A phenylalanine on a loop of the target, a DUF177 domain-containing protein from Parachlamydiaceae, offers an aromatic ring for a binder to rest against. Our starting design, a 69-residue minibinder with three helices, meets this loop with its first helix and lays its third along a surface of mixed acidic and nonpolar residues.

Target: MDDVFKIYVDQLRDGHEKDIHESLSPEFLDVNERDLDFKKIVELKGVAYTAEDELVLNWTIQAEALIACSICDEKVPVEIYIDNFYHSEPLSEIKGAIFNFKDLLRETILLEVPAFAECNDGNCPRRQEVSKYLKEPSQDQTDEEDGYQPFADLDWKQ

Starting binder: GPSINDVARAFAEWYERQGGDDELAEERLRELLRVALPQMSEAFVERQAQKILARLRILMAIRARRRNQ

Structure prediction before any mutation:
Amino acid sequence: MDDVFKIYVDQLRDGHEKDIHESLSPEFLDVNERDLDFKKIVELKGVAYTAEDELVLNWTIQAEALIACSICDEKVPVEIYIDNFYHSEPLSEIKGAIFNFKDLLRETILLEVPAFAECNDGNCPRRQEVSKYLKEPSQDQTDEEDGYQPFADLDWKQ
Amino acid sequence: GPSINDVARAFAEWYERQGGDDELAEERLRELLRVALPQMSEAFVERQAQKILARLRILMAIRARRRNQ
Repeated sequence: MDDVFKIYVDQLRDGHEKDIHESLSPEFLDVNERDLDFKKIVELKGVAYTAEDELVLNWTIQAEALIACSICDEKVPVEIYIDNFYHSEPLSEIKGAIFNFKDLLRETILLEVPAFAECNDGNCPRRQEVSKYLKEPSQDQTDEEDGYQPFADLDWKQ
Repeated sequence: GPSINDVARAFAEWYERQGGDDELAEERLRELLRVALPQMSEAFVERQAQKILARLRILMAIRARRRNQ
């Protein structure tokens, strides 16, 4: 039900804070990937208020991603826990005094999902059986790529 | 050396600056992953690149929708 994602900004005019406490079905994440799924309830807790000309959100978010193990493809649960999430939105950009936070929440959670996961605490029992993920031993290591810098324009060490 | 998650994060920042969405982006990501994962086969690298790009495309679509609200 989409109404749970709405903040009615007019209700905050008199310095009121709105407490937000939602247990959300993960369907809103709308993930259609073979290698990523969400099955558990998403918990959202925190406050919304206005300050100066902005809507301010300060939340704790908890979710659980199921990510395919990079070795064996079995789904690995990974906790997504965001403490003290802070977001501000200019009131001038909020049409009709209703802020829908559904897509903000989707983006926030998805940014925390790691690209790589491995089952059994990093010790996938199938690692030794999946030789297709290892290169055949190389007989040379020519330096013709010596000076190739694929990461030169990236913020690599962040 | 860099982890696959480190590569994913750094690539995401570059991809967003370039506006995203081209076929060359996948090849660049595969090149980065080959350097970061020299022991892994091309099939593994390709699969990881596809996973990373799929996620980035979802994120950019969400951001585009938010800008149009």

Every structure and effect here is computed, not measured, and comes from a model's assessment of the predicted interface. Each step modifies the incumbent, the best design so far, and is compared with it. Substitutions are always in the binder, and the residues they contact belong to the target.

## Step 1: N5E

Binder N5, in the first helix, packs on target P114 and hydrogen-bonds to the backbone of A115 and F116, the loop phenylalanine. Glutamate here is predicted to be deleterious. E5 only packs on F116, and binder F44 loses target S70, though these changes do not establish a cause.

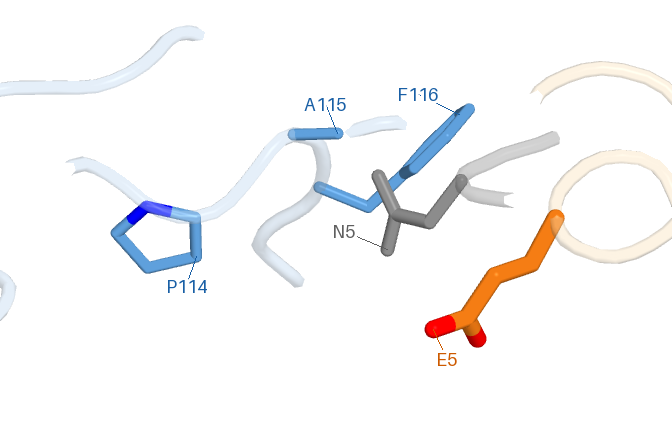
N5E near target P114, A115 and F116, with the old side chain gray, the new one orange and target residues blue. Here and below, any dashes link polar atoms that lie close in one sampled model; some don't hold up in repeat predictions, and the text doesn't count them.

## Step 2: F11M+R65W

Binder F11 has no steady target contact, while R65, in the third helix, forms a salt bridge with D103. The pair is predicted to be severely damaging, and no reliable complex emerges. Losing the bridge or disturbing the binder's own packing could be responsible.

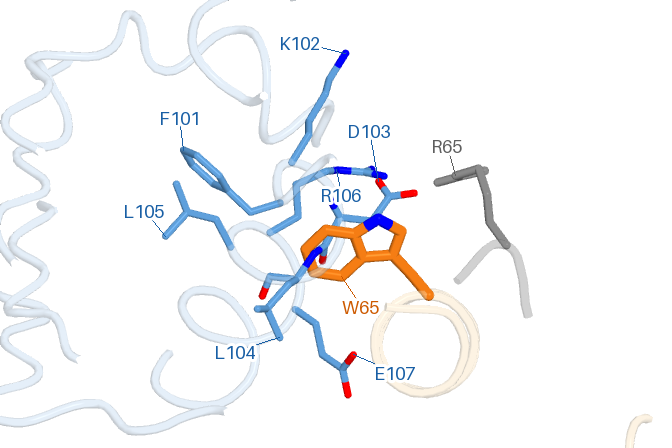
R65W, overlaid on the earlier pose, near target D103, R106 and E107.

## Step 3: L59Q

Binder L59, in the third helix, packs on E107, L110 and L111. We expect a weaker binder from this substitution. Q59 keeps L111 and hydrogen-bonds to the backbone of L110 and V113, but binder N5 loses its hold on the phenylalanine loop. In this background, the gains apparently do not cover the losses.

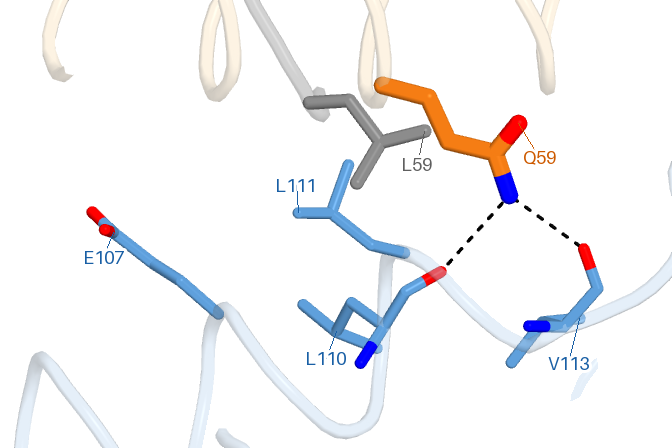
L59Q near target E107, L110, L111 and V113.

## Step 4: Q48N

Binder Q48, in the third helix, only grazes S70 and A115. Shortening it is predicted to be strongly deleterious, leaving the binder without a dependable placement. Such faint contacts do not explain the result.

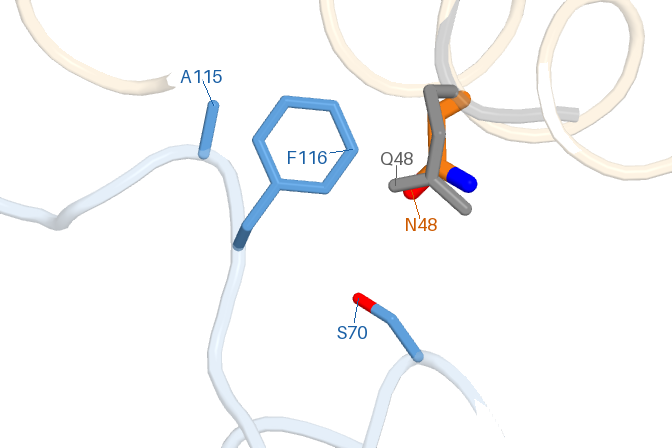
Q48N near target S70, A115 and F116.

## Step 5: N5M+K51Y

Binder N5 bonds to the loop backbone, and K51, in the third helix, lies against D35. This variant is expected to be a much weaker binder, and the model cannot settle on a pose. It removes both an amide and a positive charge beside an acid, and either might matter.

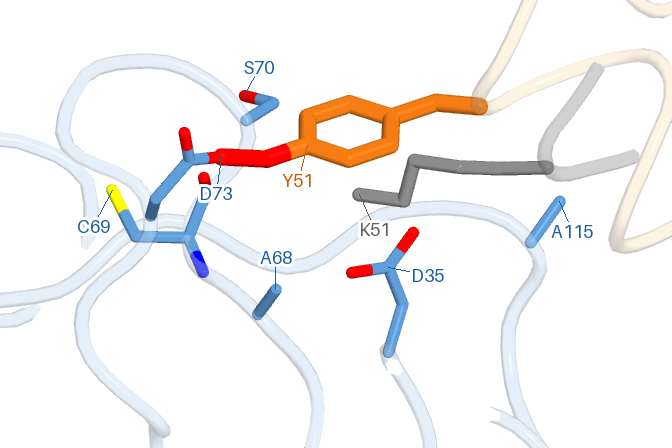
K51Y near target D35, S70 and D73.

## Step 6: I4H+K51R

Binder I4 packs on F116, and K51 on D35. Together the substitutions are predicted to be beneficial, giving a new incumbent. H4 keeps the ring contact, while R51 adds a salt bridge with D35 and a hydrogen bond to the A68 backbone. Binder Q48 and I52 also gain packing on F116. Arginine's broad, charged tip plausibly suits this site, although neither substitution is isolated.

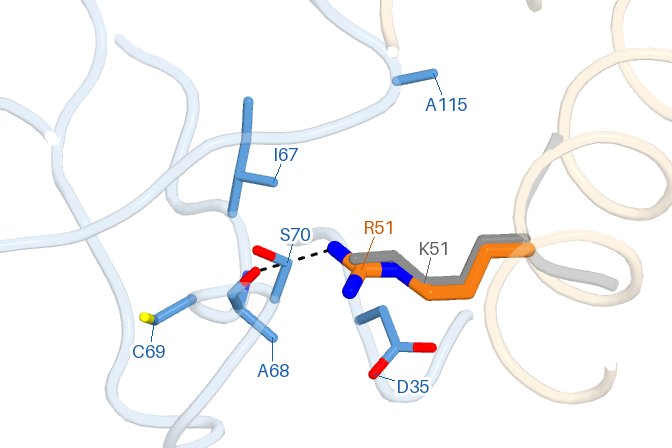
K51R near target D35, A68 and C69.

## Step 7: R9A+I58N

Binder R9 brushes Q158, and I58, in the third helix, packs on E33. The prediction is heavily damaging, with no trustworthy pose. Asparagine offers less nonpolar surface and favors helices less than isoleucine, which may contribute.

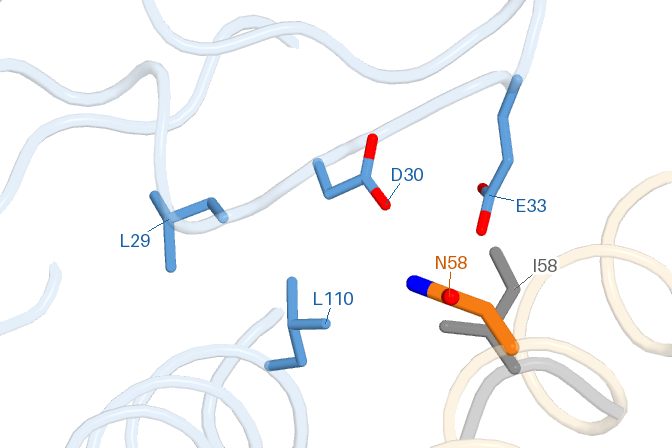
I58N near target D30, E33 and L110.

## Step 8: Q48E+I62E

Binder Q48 now rests on F116, and I62 on D103, R106 and E107. A far weaker binder is expected, and no convincing complex forms. Repulsion between binder E62 and target D103 and E107 is a reasonable suspect, but Q48E may share the blame.

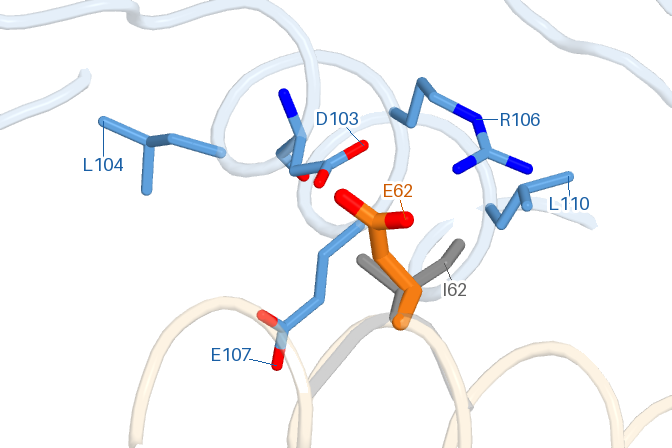
I62E, overlaid on the earlier pose, near target D103, R106 and E107.

## Step 9: P2E+R51Y

Binder P2 packs on F151, while R51 bonds to D35 and the A68 backbone. Replacing both is predicted to be deleterious. E2 has no steady partner, and Y51 packs on D35 and A115 and bonds to the P114 backbone. Tyrosine cannot supply the salt bridge, which probably accounts for some of the cost.

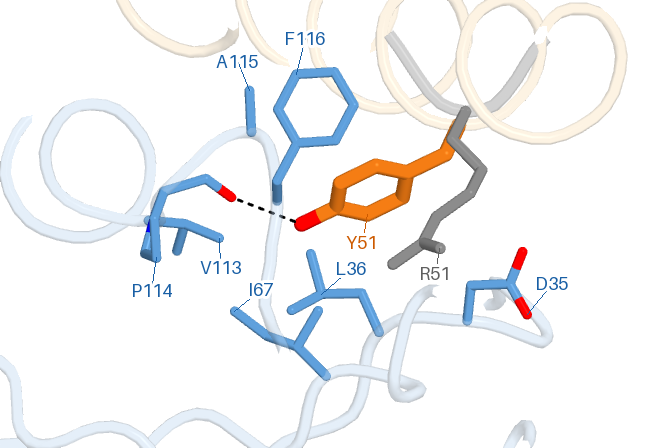
R51Y near target D35, P114 and A115.

## Step 10: N5V+R55Y

Binder N5 holds the phenylalanine loop. R55, in the third helix, packs on L36 and V113 and bonds to the backbone of V113 and P114. The combination is predicted to be neutral, so the incumbent stays. The pose shifts: V5 meets L111 and E112, Y55 retains L36 and V113, and binder L33 reaches F116. New packing may offset the lost hydrogen bonds.

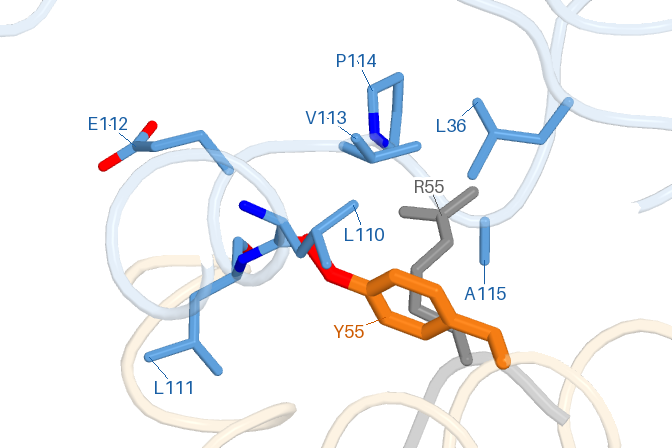
R55Y near target L36, V113 and P114.

## Step 11: Q48D

Binder Q48 packs on F116. Aspartate is predicted to be advantageous and is carried forward. D48 keeps that contact, and binder R51 joins it on the ring. Binder R47 gains a bond to the S70 backbone, leaving both its D35 bridge and an unfavorable approach to target R34. The short acid may orient these neighboring arginines, something uncharged asparagine would do less well.

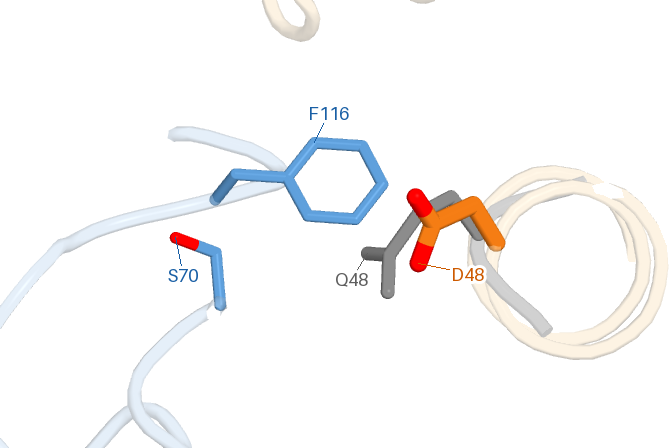
Q48D near target S70 and F116.

## Step 12: R28M+I62L+R65K

Binder R28, in the second helix, has no steady partner; I62 packs on D103, R106 and E107; R65 bridges to D103. The set is predicted to be strongly deleterious. M28 reaches Y148 and K65 keeps the bridge, but L62 loses D103, binder L59 loses E107, and binder R55 loses its V113 backbone bond. The third helix may sit less snugly, despite the conservative substitutions there.

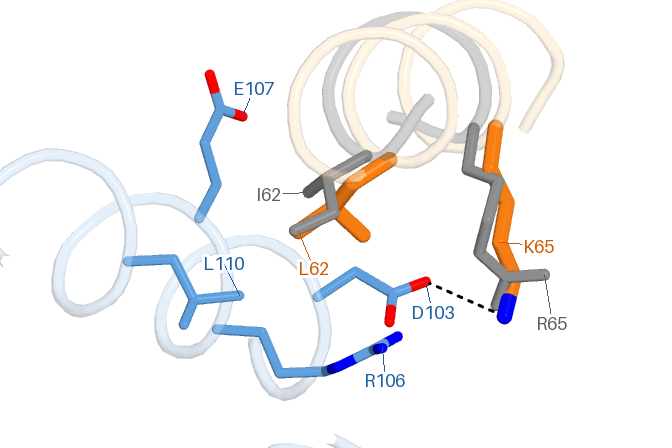
I62L+R65K near target D103, R106 and E107.

## Step 13: N5E

In the current incumbent, binder N5 packs on F116 and bonds to the backbone of A115 and F116. Glutamate is expected to give a weaker binder. This time E5 keeps those backbone bonds and packs on P114 and A115, so lost hydrogen bonds cannot be the general explanation for its cost.

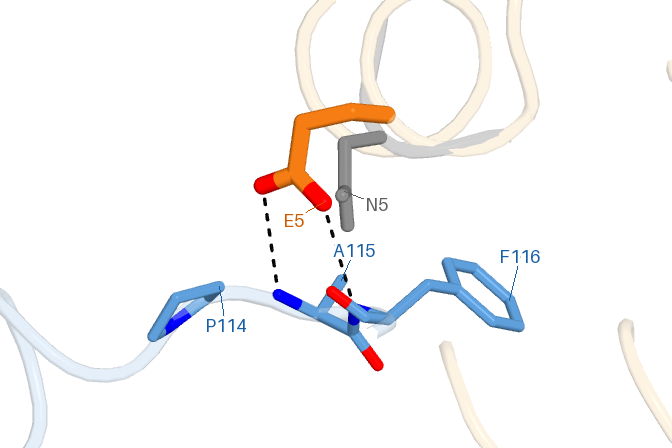
N5E near target P114, A115 and F116.

## Step 14: A10Y+W14I+I58R

Binder A10 skims L154, W14 packs on F151 and L154, and I58 rests on E33. Severe damage is predicted, with no credible pose. Removing a large aromatic and adding another nearby might disrupt the first helix's packing, but the effects cannot be separated.

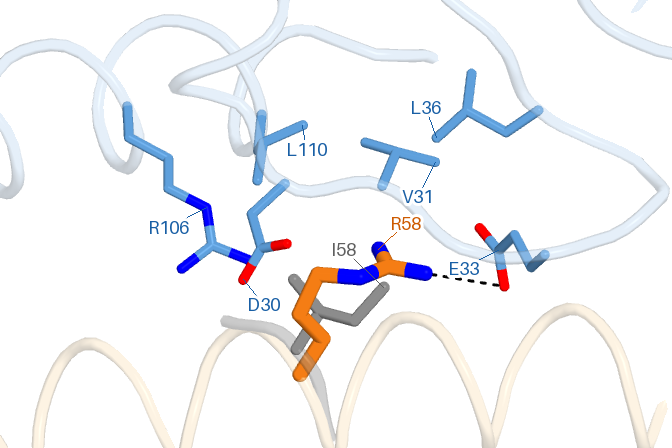
I58R near target D30, E33 and R106.

## Step 15: N5E+R28E+L59Q

Binder N5 bonds to the loop backbone, R28 lacks a steady partner, and L59 packs on E107, L110 and L111. This variant is expected to be a stronger binder and becomes the incumbent. In a shifted pose, E5 and binder A8 pack on F116, and Q59 bonds to the backbone of L110, L111 and V113. Binder F44 gains I71, while E28 has no steady contact.

N5E and L59Q were each unfavorable alone, so context matters. The new pose may suit glutamine's amide better, but no single substitution can take the credit.

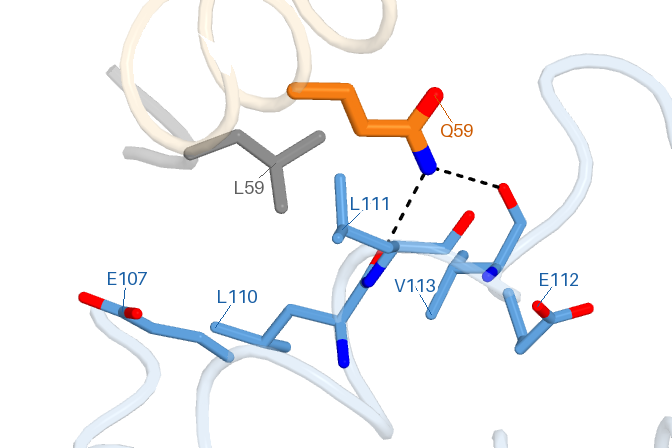
L59Q near target L110, L111 and V113.

## Step 16: H4I+A10E+F44E

Binder H4 packs on F116, A10 lightly touches W156, and F44 lies against I71 and Y133. The prediction is sharply deleterious, and the binder finds no reliable position. A charge where phenylalanine covered nonpolar side chains is a likely contributor.

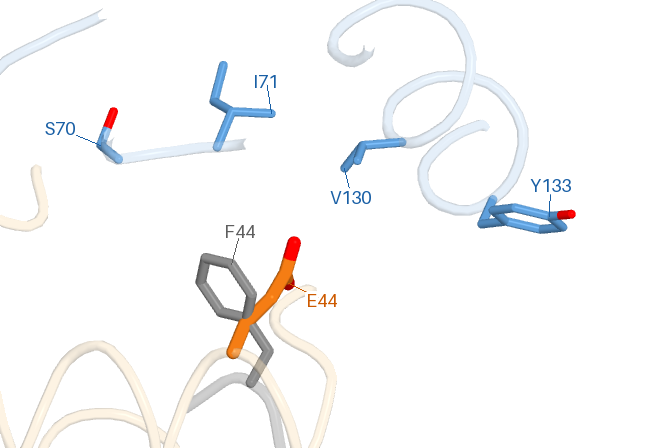
F44E near target S70, I71 and Y133.

## Step 17: V35A+P38R

Binder V35 has no steady target contact, and P38, in the loop after the second helix, bonds through its backbone to K135. We expect a much weaker binder, with no well-defined complex. Proline may shape this loop for backbone pairing, though valine could also support the fold.

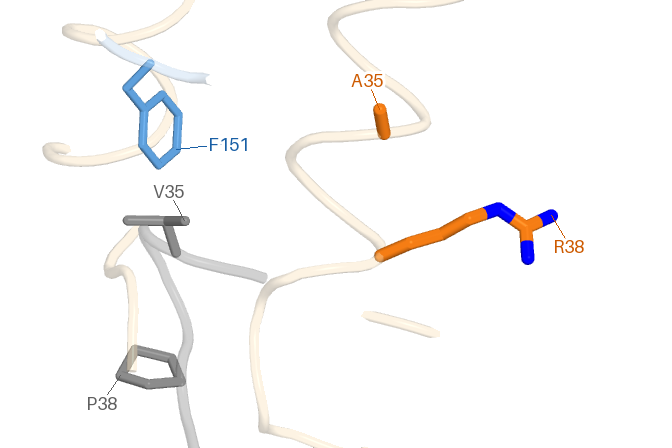
V35A+P38R, overlaid on the earlier pose, with target F151.

## Step 18: R51N

Binder R51 bridges to D35 and D73 and bonds to the C69 backbone. Asparagine is predicted to be highly damaging. N51 still touches D35 and hydrogen-bonds to D73, but the salt bridges vanish, as does binder R55's bridge to E33. A short, neutral amide apparently cannot replace arginine's reach and charge.

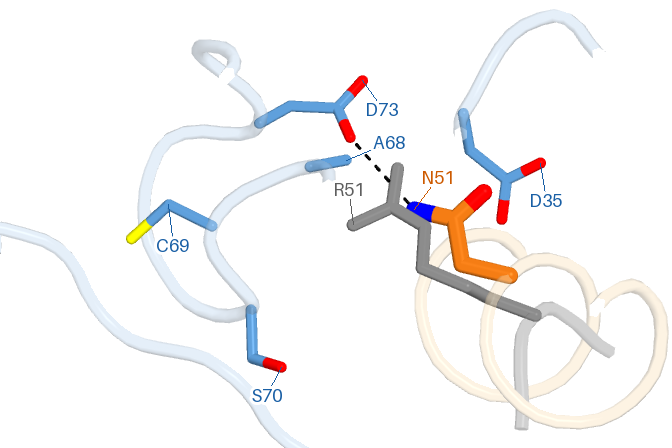
R51N near target D35, C69 and D73.

## What the target asks of a binder

The best design comes from step 15 and carries I4H+N5E+R28E+Q48D+K51R+L59Q. It is predicted to bind far better than the start, with a confidently modelled interface.

Final binder: GPSHEDVARAFAEWYERQGGDDELAEEELRELLRVALPQMSEAFVERDAQRILARLRIQMAIRARRRNQ

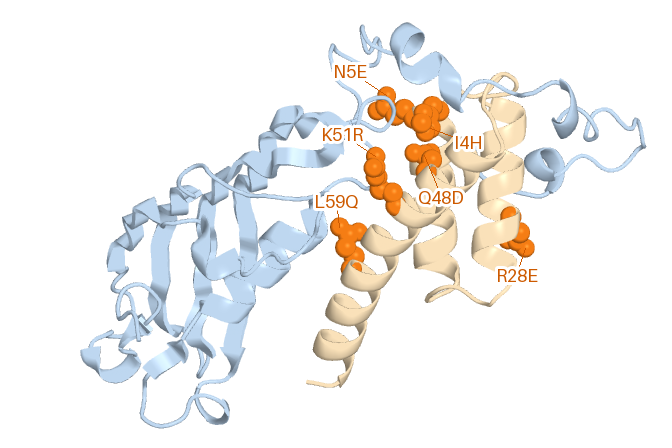
The final complex, with the target pale blue, the binder pale orange and substituted side chains as orange spheres.

The predictions favor positive side chains along the third helix, facing the target's acids. The clearest case is binder R51, between target D35 and D73. Binder R47 also pairs with D73, R55 with E33, and R65 and R66 with E107. Aspartate is favored at binder position 48, perhaps as support for nearby arginines.

The modelled interface also covers nonpolar patches: binder H4, E5 and A8 lie on target F116, F44 on I71 and Y133, and I62 on E107 and L111. Exposed target backbone takes hydrogen bonds, from the binder's P38–S41 loop at Y133 and K135, and from binder Q59 at L110, L111 and V113. Q59 and E5 are favored only in their combination with E28.

The predictions argue against asparagine at binder position 48 or 51. More tentatively, since these substitutions came in groups, they discourage tyrosine at 51, acids at 44 and 62, and replacing W14, P38 or I58.